Shaping a minibinder against an IS605 OrfB family transposase

The starting design is a 90-residue minibinder that lays its first strand along a strand of the target and rests its second helix on a neighboring hydrophobic patch. The target sequence comes from an IS605 OrfB family transposase of Desulfurococcus amylolyticus.

Target: MITLHLTTCSEGSDEKIIEFLKLFRDATQIVVNRIWSLDTIPSMKTLHKMFYKELRVYGFRAHHAKHVYSYARAIVKSARKRNSKKPILRKLTARIDRYDYKLDLESRTLILKLHNGYDARLSC

Starting design: MSVKEFLEKNYKVSIQISLENEEADNGGKKYKFSLIATFHKKGDDDDDDDAIIRVVKASFDISDPEEAKAKLDLFMAMLRLGDEFAKDAQ

This is the structural model for those sequences.
Amino acid sequence: MITLHLTTCSEGSDEKIIEFLKLFRDATQIVVNRIWSLDTIPSMKTLHKMFYKELRVYGFRAHHAKHVYSYARAIVKSARKRNSKKPILRKLTARIDRYDYKLDLESRTLILKLHNGYDARLSC
Amino acid sequence: MSVKEFLEKNYKVSIQISLENEEADNGGKKYKFSLIATFHKKGDDDDDDDAIIRVVKASFDISDPEEAKAKLDLFMAMLRLGDEFAKDAQ
Repeated sequence: MITLHLTTCSEGSDEKIIEFLKLFRDATQIVVNRIWSLDTIPSMKTLHKMFYKELRVYGFRAHHAKHVYSYARAIVKSARKRNSKKPILRKLTARIDRYDYKLDLESRTLILKLHNGYDARLSC
Repeated sequence: MSVKEFLEKNYKVSIQISLENEEADNGGKKYKFSLIATFHKKGDDDDDDDAIIRVVKASFDISDPEEAKAKLDLFMAMLRLGDEFAKDAQ
């Protein structure tokens, strides 16, 4: 077990960021596994139909869900191009677009909108 | 129209966050928190092939509060650069 402490410049939201990253990775792995079992890689429209509602049930916001299946698709596409085994994700990474962050450049504040309605505030 | 308004009108900014081993081993228990802002041309949200114009990245050791503060300050300062982005882009 790894205990992480992200208290610098955060206002007590470190645990929610880590929880979000773990959820994002685990959800991405689920989509990777499902795509990997298919003969062809689905289009983005097909992935939306297949996964969007399920991903929302995990607590993701709309654009979080979109980035989960988009990222999963890219991972599978790359691995098949390299003729590699099914990808197993270990890195904690997520993409958040403008629908899921609030940026105040004057106050040097970045708010990340996370799963389950949580916010993480990074300010210095 | 100001440069900031021009940039916000013509670009999307997305933020990637990640946590990764800085030393690439599990014995170190040292993790690097990364914030990566990617500027894309005004884009089709359904198009994964967004043209990337600029990348702003800050990465810091999450166990080093002074480094984290300095790197976050730099990241936020670079995100403020609507005006300076225009000057650099000439």

All structures and binding changes here are computed predictions, with no measurement to confirm them.

On the binder's first strand, Ile15, Ile17 and Leu19 form backbone hydrogen bonds with target Ile96, Ala94 and Leu92. On its second helix, Met76 lies against target Leu103, Arg108, Thr109 and Leu110, while Asp73 forms a salt bridge with target Arg108. Below, target residues are always marked as such, and all others belong to the binder. Each design is made from the best so far, called the working design.

Which is predicted to bind more strongly, the starting design or one carrying S18P, L35D and D45Y?

Result: The starting design, by far, so it is kept. The variant cannot be placed reliably on the target. Ser18 had rested on target Thr93, Leu35 on the second strand had grazed target Leu122, and loop residue Asp45 had no lasting contact. Proline may distort the pairing strand, and aspartate may be unwelcome beside a leucine.

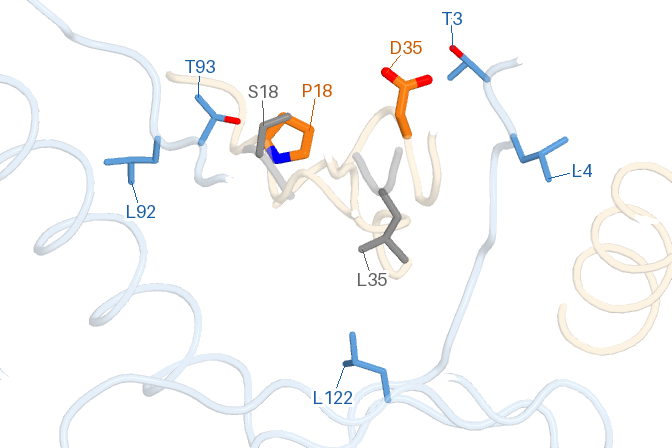
S18P and L35D near target Leu92, Thr93 and Leu122, with old side chains gray, new ones orange and target residues blue. These views use one predicted model apiece and draw its polar contacts as dashes; a bond that most other predictions lack is treated as absent in the text.

Are D46N, A68V and L79Y together expected to enhance or reduce affinity?

Result: They are expected to do neither, and are set aside. On the second helix, Tyr79 keeps the leucine's contact with target Leu103 and adds target Leu105, while Val68 only skims the surface. Loop residue Asn46 stays unengaged. The binder shifts, and its gains and losses may cancel.

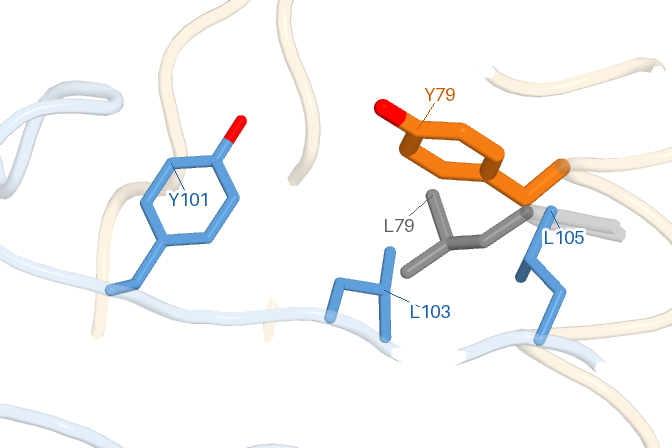
L79Y beside target Tyr101, Leu103 and Leu105.

Is a design with V13F and L72E predicted to bind worse than the working design?

Result: Probably so, and it is dropped. Its position on the target is uncertain. Val13 had bonded to target Tyr101 through its backbone, and Leu72 on the second helix had leaned on target Leu122. A charge in that nonpolar contact is a plausible cost, though the bulkier Phe13 could also matter.

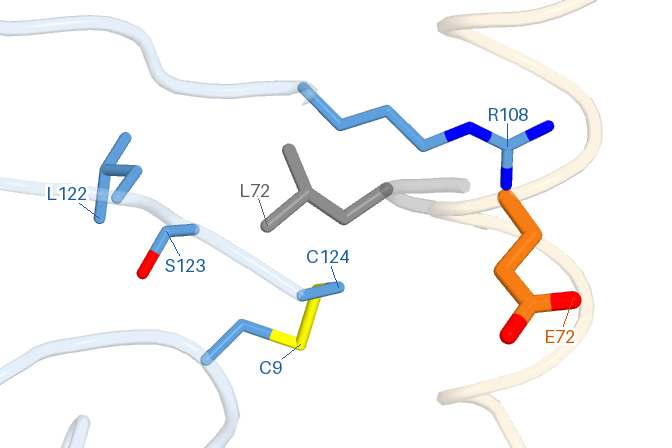
L72E, laid onto the earlier design's pose, near target Cys9, Leu122 and Cys124.

Are I17V, L19Y and R80N harmful or helpful in combination?

Result: Helpful, by prediction, and this becomes the working design. Tyr19 preserves the backbone pairing and packing with target Leu92 and also reaches target Ile18. Val17 keeps its backbone bonds but gives up packing against target Leu21, Ile96 and Leu112. Asn80 touches target Leu105, as the arginine did. The binder shifts, bringing Gln16 to target Ala94 and Arg95. The larger ring may help by spanning the target's strand and helix.

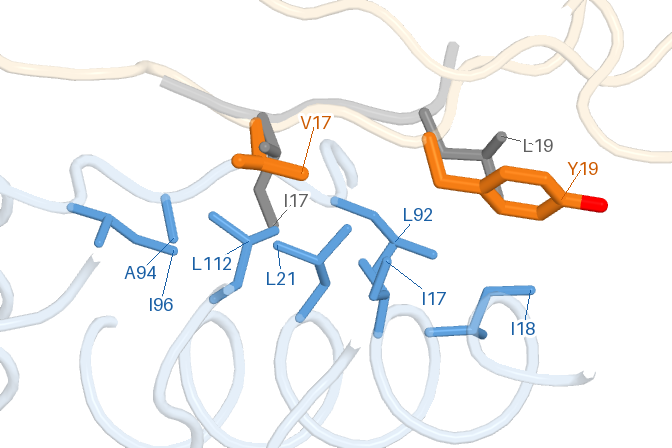
I17V and L19Y among target Ile18, Leu21, Leu92 and Ile96.

What do S14D and M76F do to predicted binding strength?

Result: It increases, and both mutations are carried forward. Asp14 lies against target Arg95 and Asp97, as the serine did, and adds a salt bridge to that arginine. Met76 had most recently touched target Arg108 and Leu110; Phe76 also covers target Leu103, Thr109 and Cys124. A flat, rigid ring seems to suit this patch, although either mutation could supply the gain.

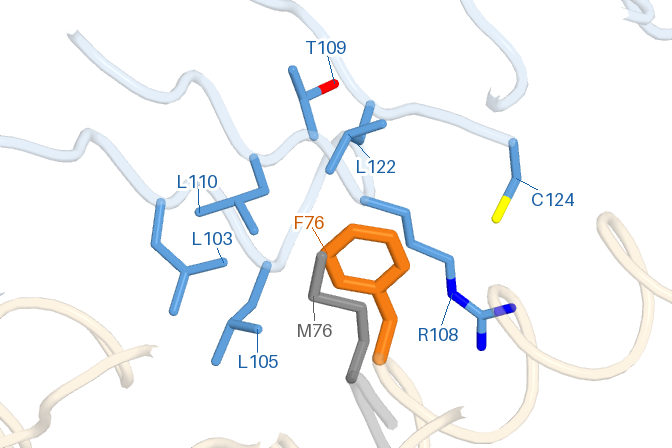
M76F with target Leu103, Arg108, Thr109, Leu110 and Cys124.

Does a design with I15T, V17A and P65D retain, exceed or fall short of the working design's predicted binding?

Result: It falls far short and is discarded. No dependable arrangement of the complex emerges. Ile15 had touched target Tyr101 and, in the current working design, Val17 had touched target Leu112; Pro65 had no stable partner. Smaller or more polar side chains probably deprive the paired strand of hydrophobic support.

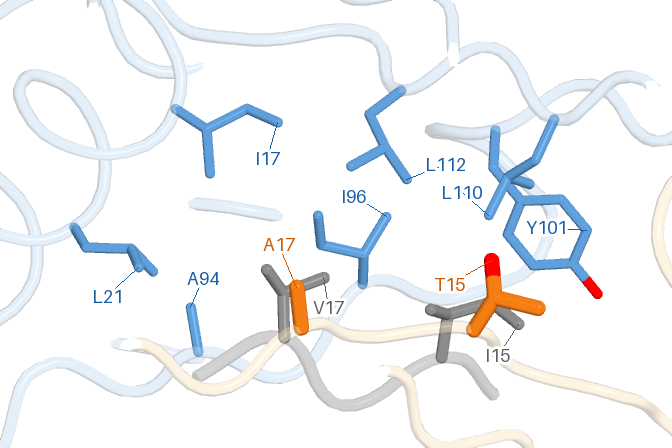
V17A and I15T, laid onto the earlier design's pose, near target Ile96, Tyr101 and Leu112.

Which should bind more strongly in the model, the working design or one with V3L, L35A and D48E?

Result: The working design is predicted to be stronger, and stays. Ala35 loses the leucine's contacts with target Leu110 and Leu122, and Glu48 loses the loop's salt bridge to target Arg95. Leu3 settles against target Leu105 and Tyr19 gains packing, but apparently not enough to compensate.

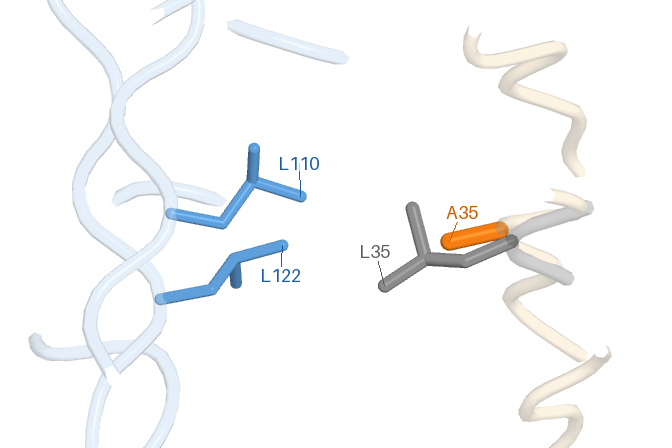
L35A opposite target Leu110 and Leu122.

Should I62F with A68S be expected to raise or lower affinity?

Result: Neither is expected, so the working design stands. Loop residue 62 trades target Leu6 for target Asp14, Ile17 and Leu122, while position 68 remains out of steady contact. Reaching more of the target does not necessarily improve a design.

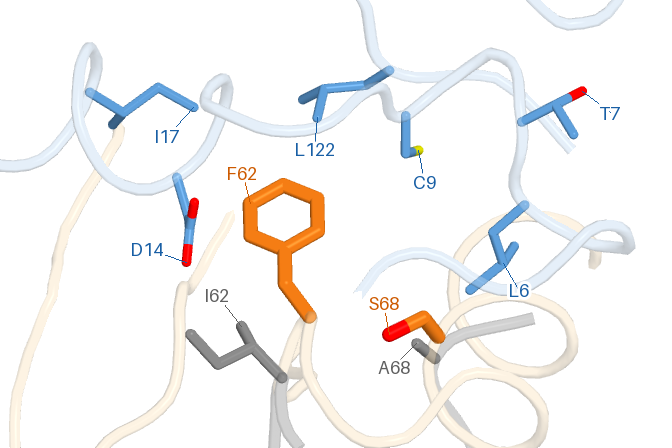
I62F and A68S near target Leu6, Asp14, Ile17 and Leu122.

Is predicted binding worse with Y19L, L35W and F76W?

Result: Yes, far worse, and none is kept. The model finds no trustworthy fit. Tyr19 had covered target Ile18 and Leu92, while Leu35 and Phe76 had both pressed on target Leu110. Two tryptophans may overcrowd that shared surface. Leucine at 19 allowed a fit in the starting design, so it seems a less likely cause.

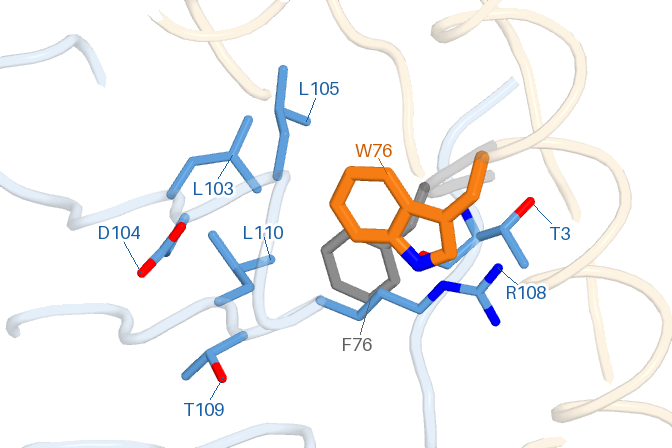
F76W near target Leu103, Leu105, Arg108 and Leu110.

Does pairing L35E with I62L help or harm?

Result: It is predicted to do great harm, and is rejected. The binder has no well-defined placement. Ile62 had touched target Leu6, and leucine is a mild change at a site that tolerated phenylalanine. Suspicion therefore falls on Glu35, which brings a charge to where leucine met target Leu110 and Leu122.

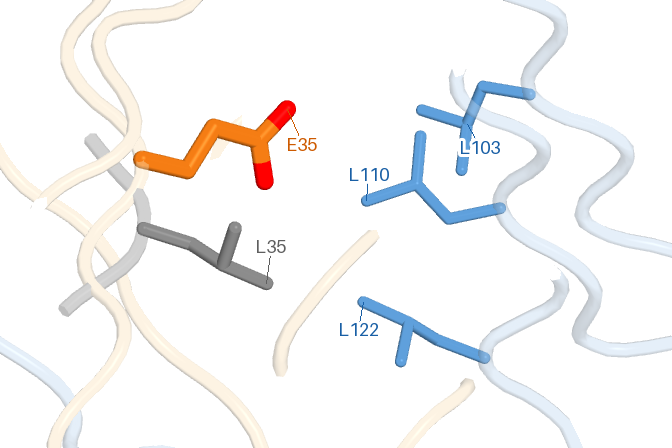
L35E with target Leu103, Leu110 and Leu122.

How do F33M, A68G and F76R affect computed binding strength?

Result: It drops sharply, leaving the working design in place. Arg76 holds none of the phenylalanine's contacts. Met33 on the second strand keeps target Ile17 but loses target Leu122, and Gly68 merely brushes target Thr7. The binder moves, and Asp73 loses its salt bridge. A positive side chain at 76 is probably ill suited to a leucine-rich patch bordered by target Arg108.

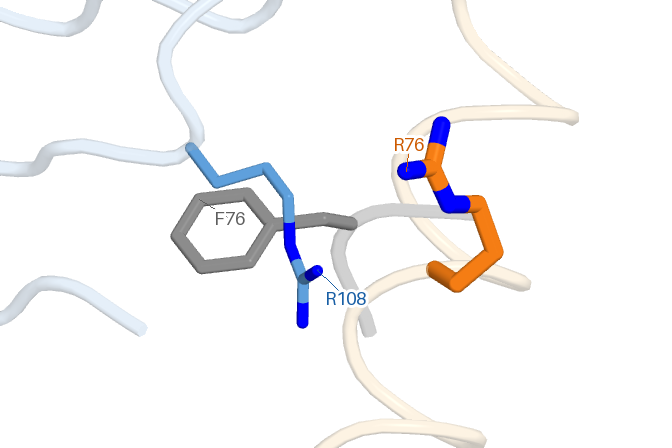
F76R near target Arg108, with the old binder laid onto the new pose.

With K4A, Y19P and F76L, is predicted binding above, level with or below that of the working design?

Result: Far below, so these are left behind. In a shifted complex, Leu76 loses hold of the patch around target Leu110, suggesting that hydrophobicity needs the appropriate reach and shape. Pro19 still touches target Ile18 and Leu92, but the backbone bond to the latter is gone, consistent with proline's lack of an amide hydrogen. Ala4 gives up only a faint contact with target Leu103.

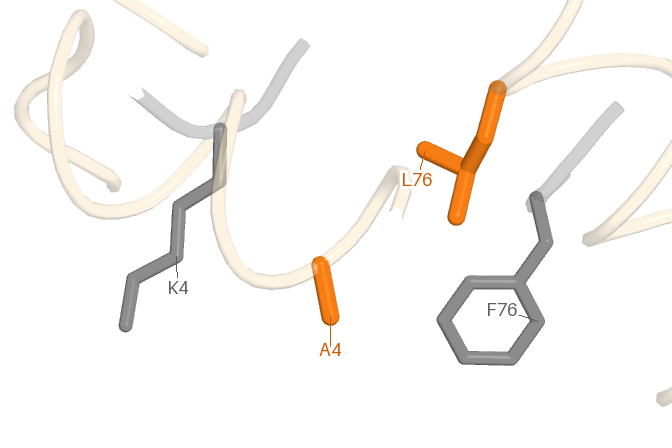
F76L and K4A, with the old binder laid onto the new pose.

How does a design with E8D, Q16N and D73W rank against the working design?

Result: They look equivalent in predicted binding, and the working design stays. The shorter Asn16 loses hydrogen bonds to target Thr93 and Ala94 but still touches target Arg95. Trp73 replaces the salt bridge to target Arg108 with packing, and position 8 remains at the fringe of target Arg98. These polar links appear replaceable.

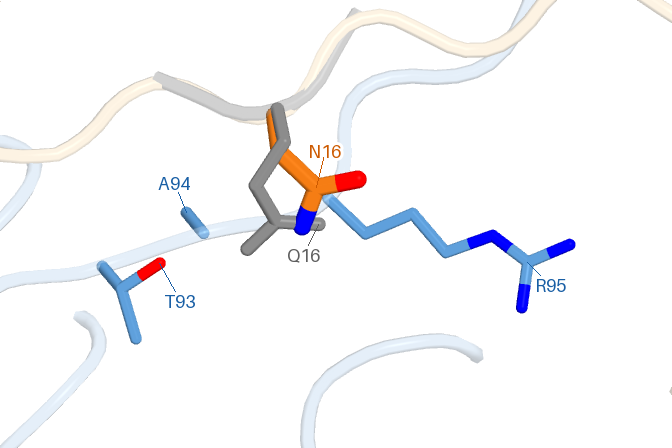
Q16N beside target Thr93, Ala94 and Arg95.

Is F76W with L79G expected to strengthen or weaken binding?

Result: It is expected to weaken binding greatly, and is not adopted. Trp76 covers much of the same patch and even bonds to the backbone of target Arg108. Gly79, however, loses target Leu103 and scarcely reaches target Leu105, and Asp14 and Gln16 shed contacts on the strand. Glycine may cost both packing and helix stability, but tryptophan's bulk cannot be ruled out.

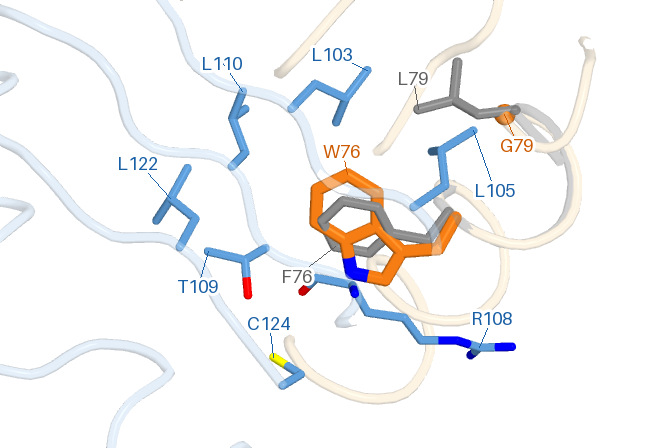
F76W and L79G with target Leu103, Leu105, Arg108 and Leu110.

Do I15A, K42L and D46S make a poorer predicted binder than the working design?

Result: Yes, much poorer, and they are dropped. The variant cannot be positioned with any certainty. Ile15 had paired with target Ile96 and rested on target Tyr101. In the loop, Asp46 had formed a salt bridge with target Lys66, and Lys42 had sat near the like charge of target Arg98. Any relief of that repulsion seems outweighed by trimming Ile15, removing the bridge, or both.

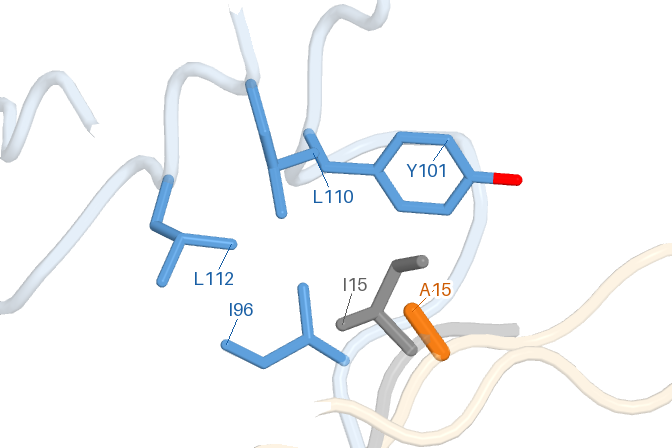
I15A among target Ile96, Tyr101, Leu110 and Leu112.

Is the combination of V13I, D14V and F60Y harmful or helpful?

Result: Helpful, the prediction suggests, and it becomes the working design. Ile13 keeps the backbone bond to target Tyr101. Val14 still lies against target Arg95, without the salt bridge or the contact with target Asp97. Tyr60 on the third strand leaves target Leu6 and only grazes target Leu122. Elsewhere, Tyr19 gains a hydrogen bond to target Asp14. Valine's preference for strands, or removing an acid beside target Asp97, may help, but the contacts give no clear explanation.

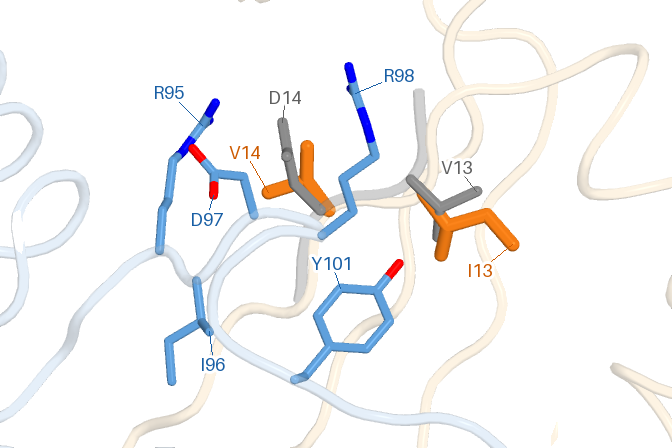
D14V and V13I beside target Arg95, Asp97 and Tyr101.

What impact do A68K and L79M have on modelled binding strength?

Result: It is essentially unaffected, and neither is kept. Where alanine hardly reached target Cys9, Lys68 packs against it, bonds to the backbone of target Ser10 and forms a salt bridge with target Asp14. Met79 keeps target Leu105 but loses target Leu103. The changes may offset each other, or the new polar links may gain little in competition with water.

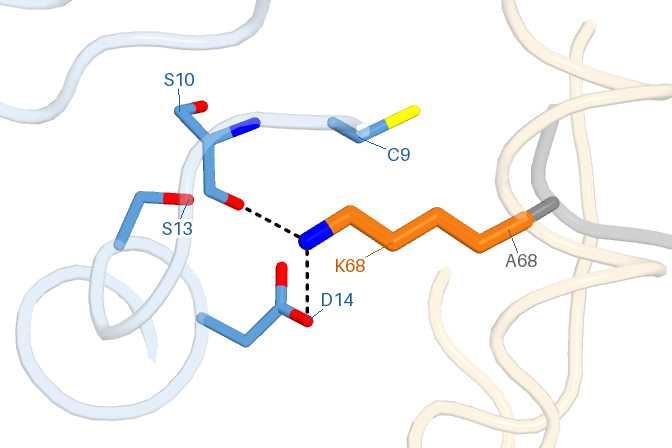
A68K near target Cys9, Ser10 and Asp14.

Does a design with K4Q, E8D and D46E match, exceed or trail the working design's predicted binding?

Result: It exceeds it, and all three are kept. On the first helix, Lys4 had only skimmed target Leu103 and Leu105; Gln4 hydrogen bonds to both backbones and packs against the latter. Asp8 has no steady partner, Glu46 lightly touches target Lys66 and Arg95, and neighboring Asp47 gains a bond to target Ser70. The glutamine amide is the most plausible contributor, though it is not tested alone.

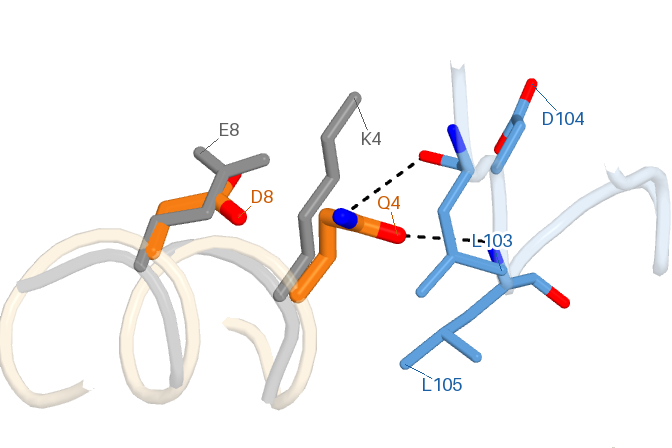
K4Q and E8D with target Leu103, Asp104 and Leu105.

This working design is the best overall, and is predicted to bind far better than the start. It carries K4Q, E8D, V13I, S14V, I17V, L19Y, D46E, F60Y, M76F and R80N.

Final design: MSVQEFLDKNYKIVIQVSYENEEADNGGKKYKFSLIATFHKKGDDEDDDDAIIRVVKASYDISDPEEAKAKLDLFFAMLNLGDEFAKDAQ

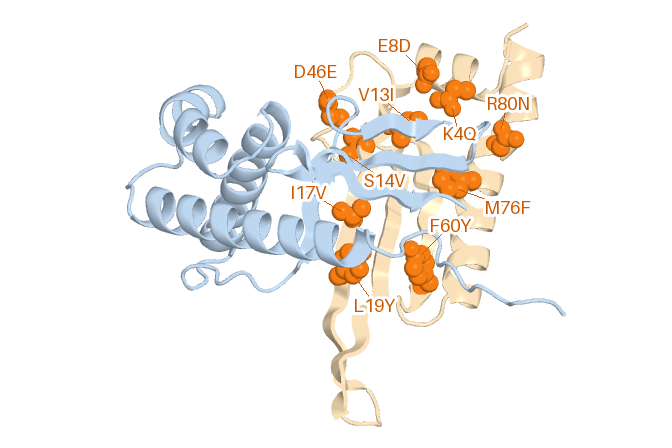
The final complex, with the target pale blue, the binder pale orange and side chains that differ from the start as orange spheres.

Because mutations always arrive in groups, the preferences of single positions are inferences. The predictions favor a strand paired with target Leu92, Ala94 and Ile96, supported by branched hydrophobic side chains at 15 and 17 and a tyrosine at 19 that reaches the target's helix. Over target Leu103, Leu105 and Leu110, they favor leucine at 35, phenylalanine at 76 and a sizeable hydrophobic residue at 79, with glutamine at 4 bonding to the nearby target backbone. Positions 62 and 68 look more forgiving, and salt bridges from 14 and 73 appear optional.

The predictions disfavor proline in the pairing strand, small side chains at 15, 17, 35 or 79, and charge at 35, 76 and probably 72. Extra bulk is no sure remedy, since every design with tryptophan at 35 or 76 fares far worse.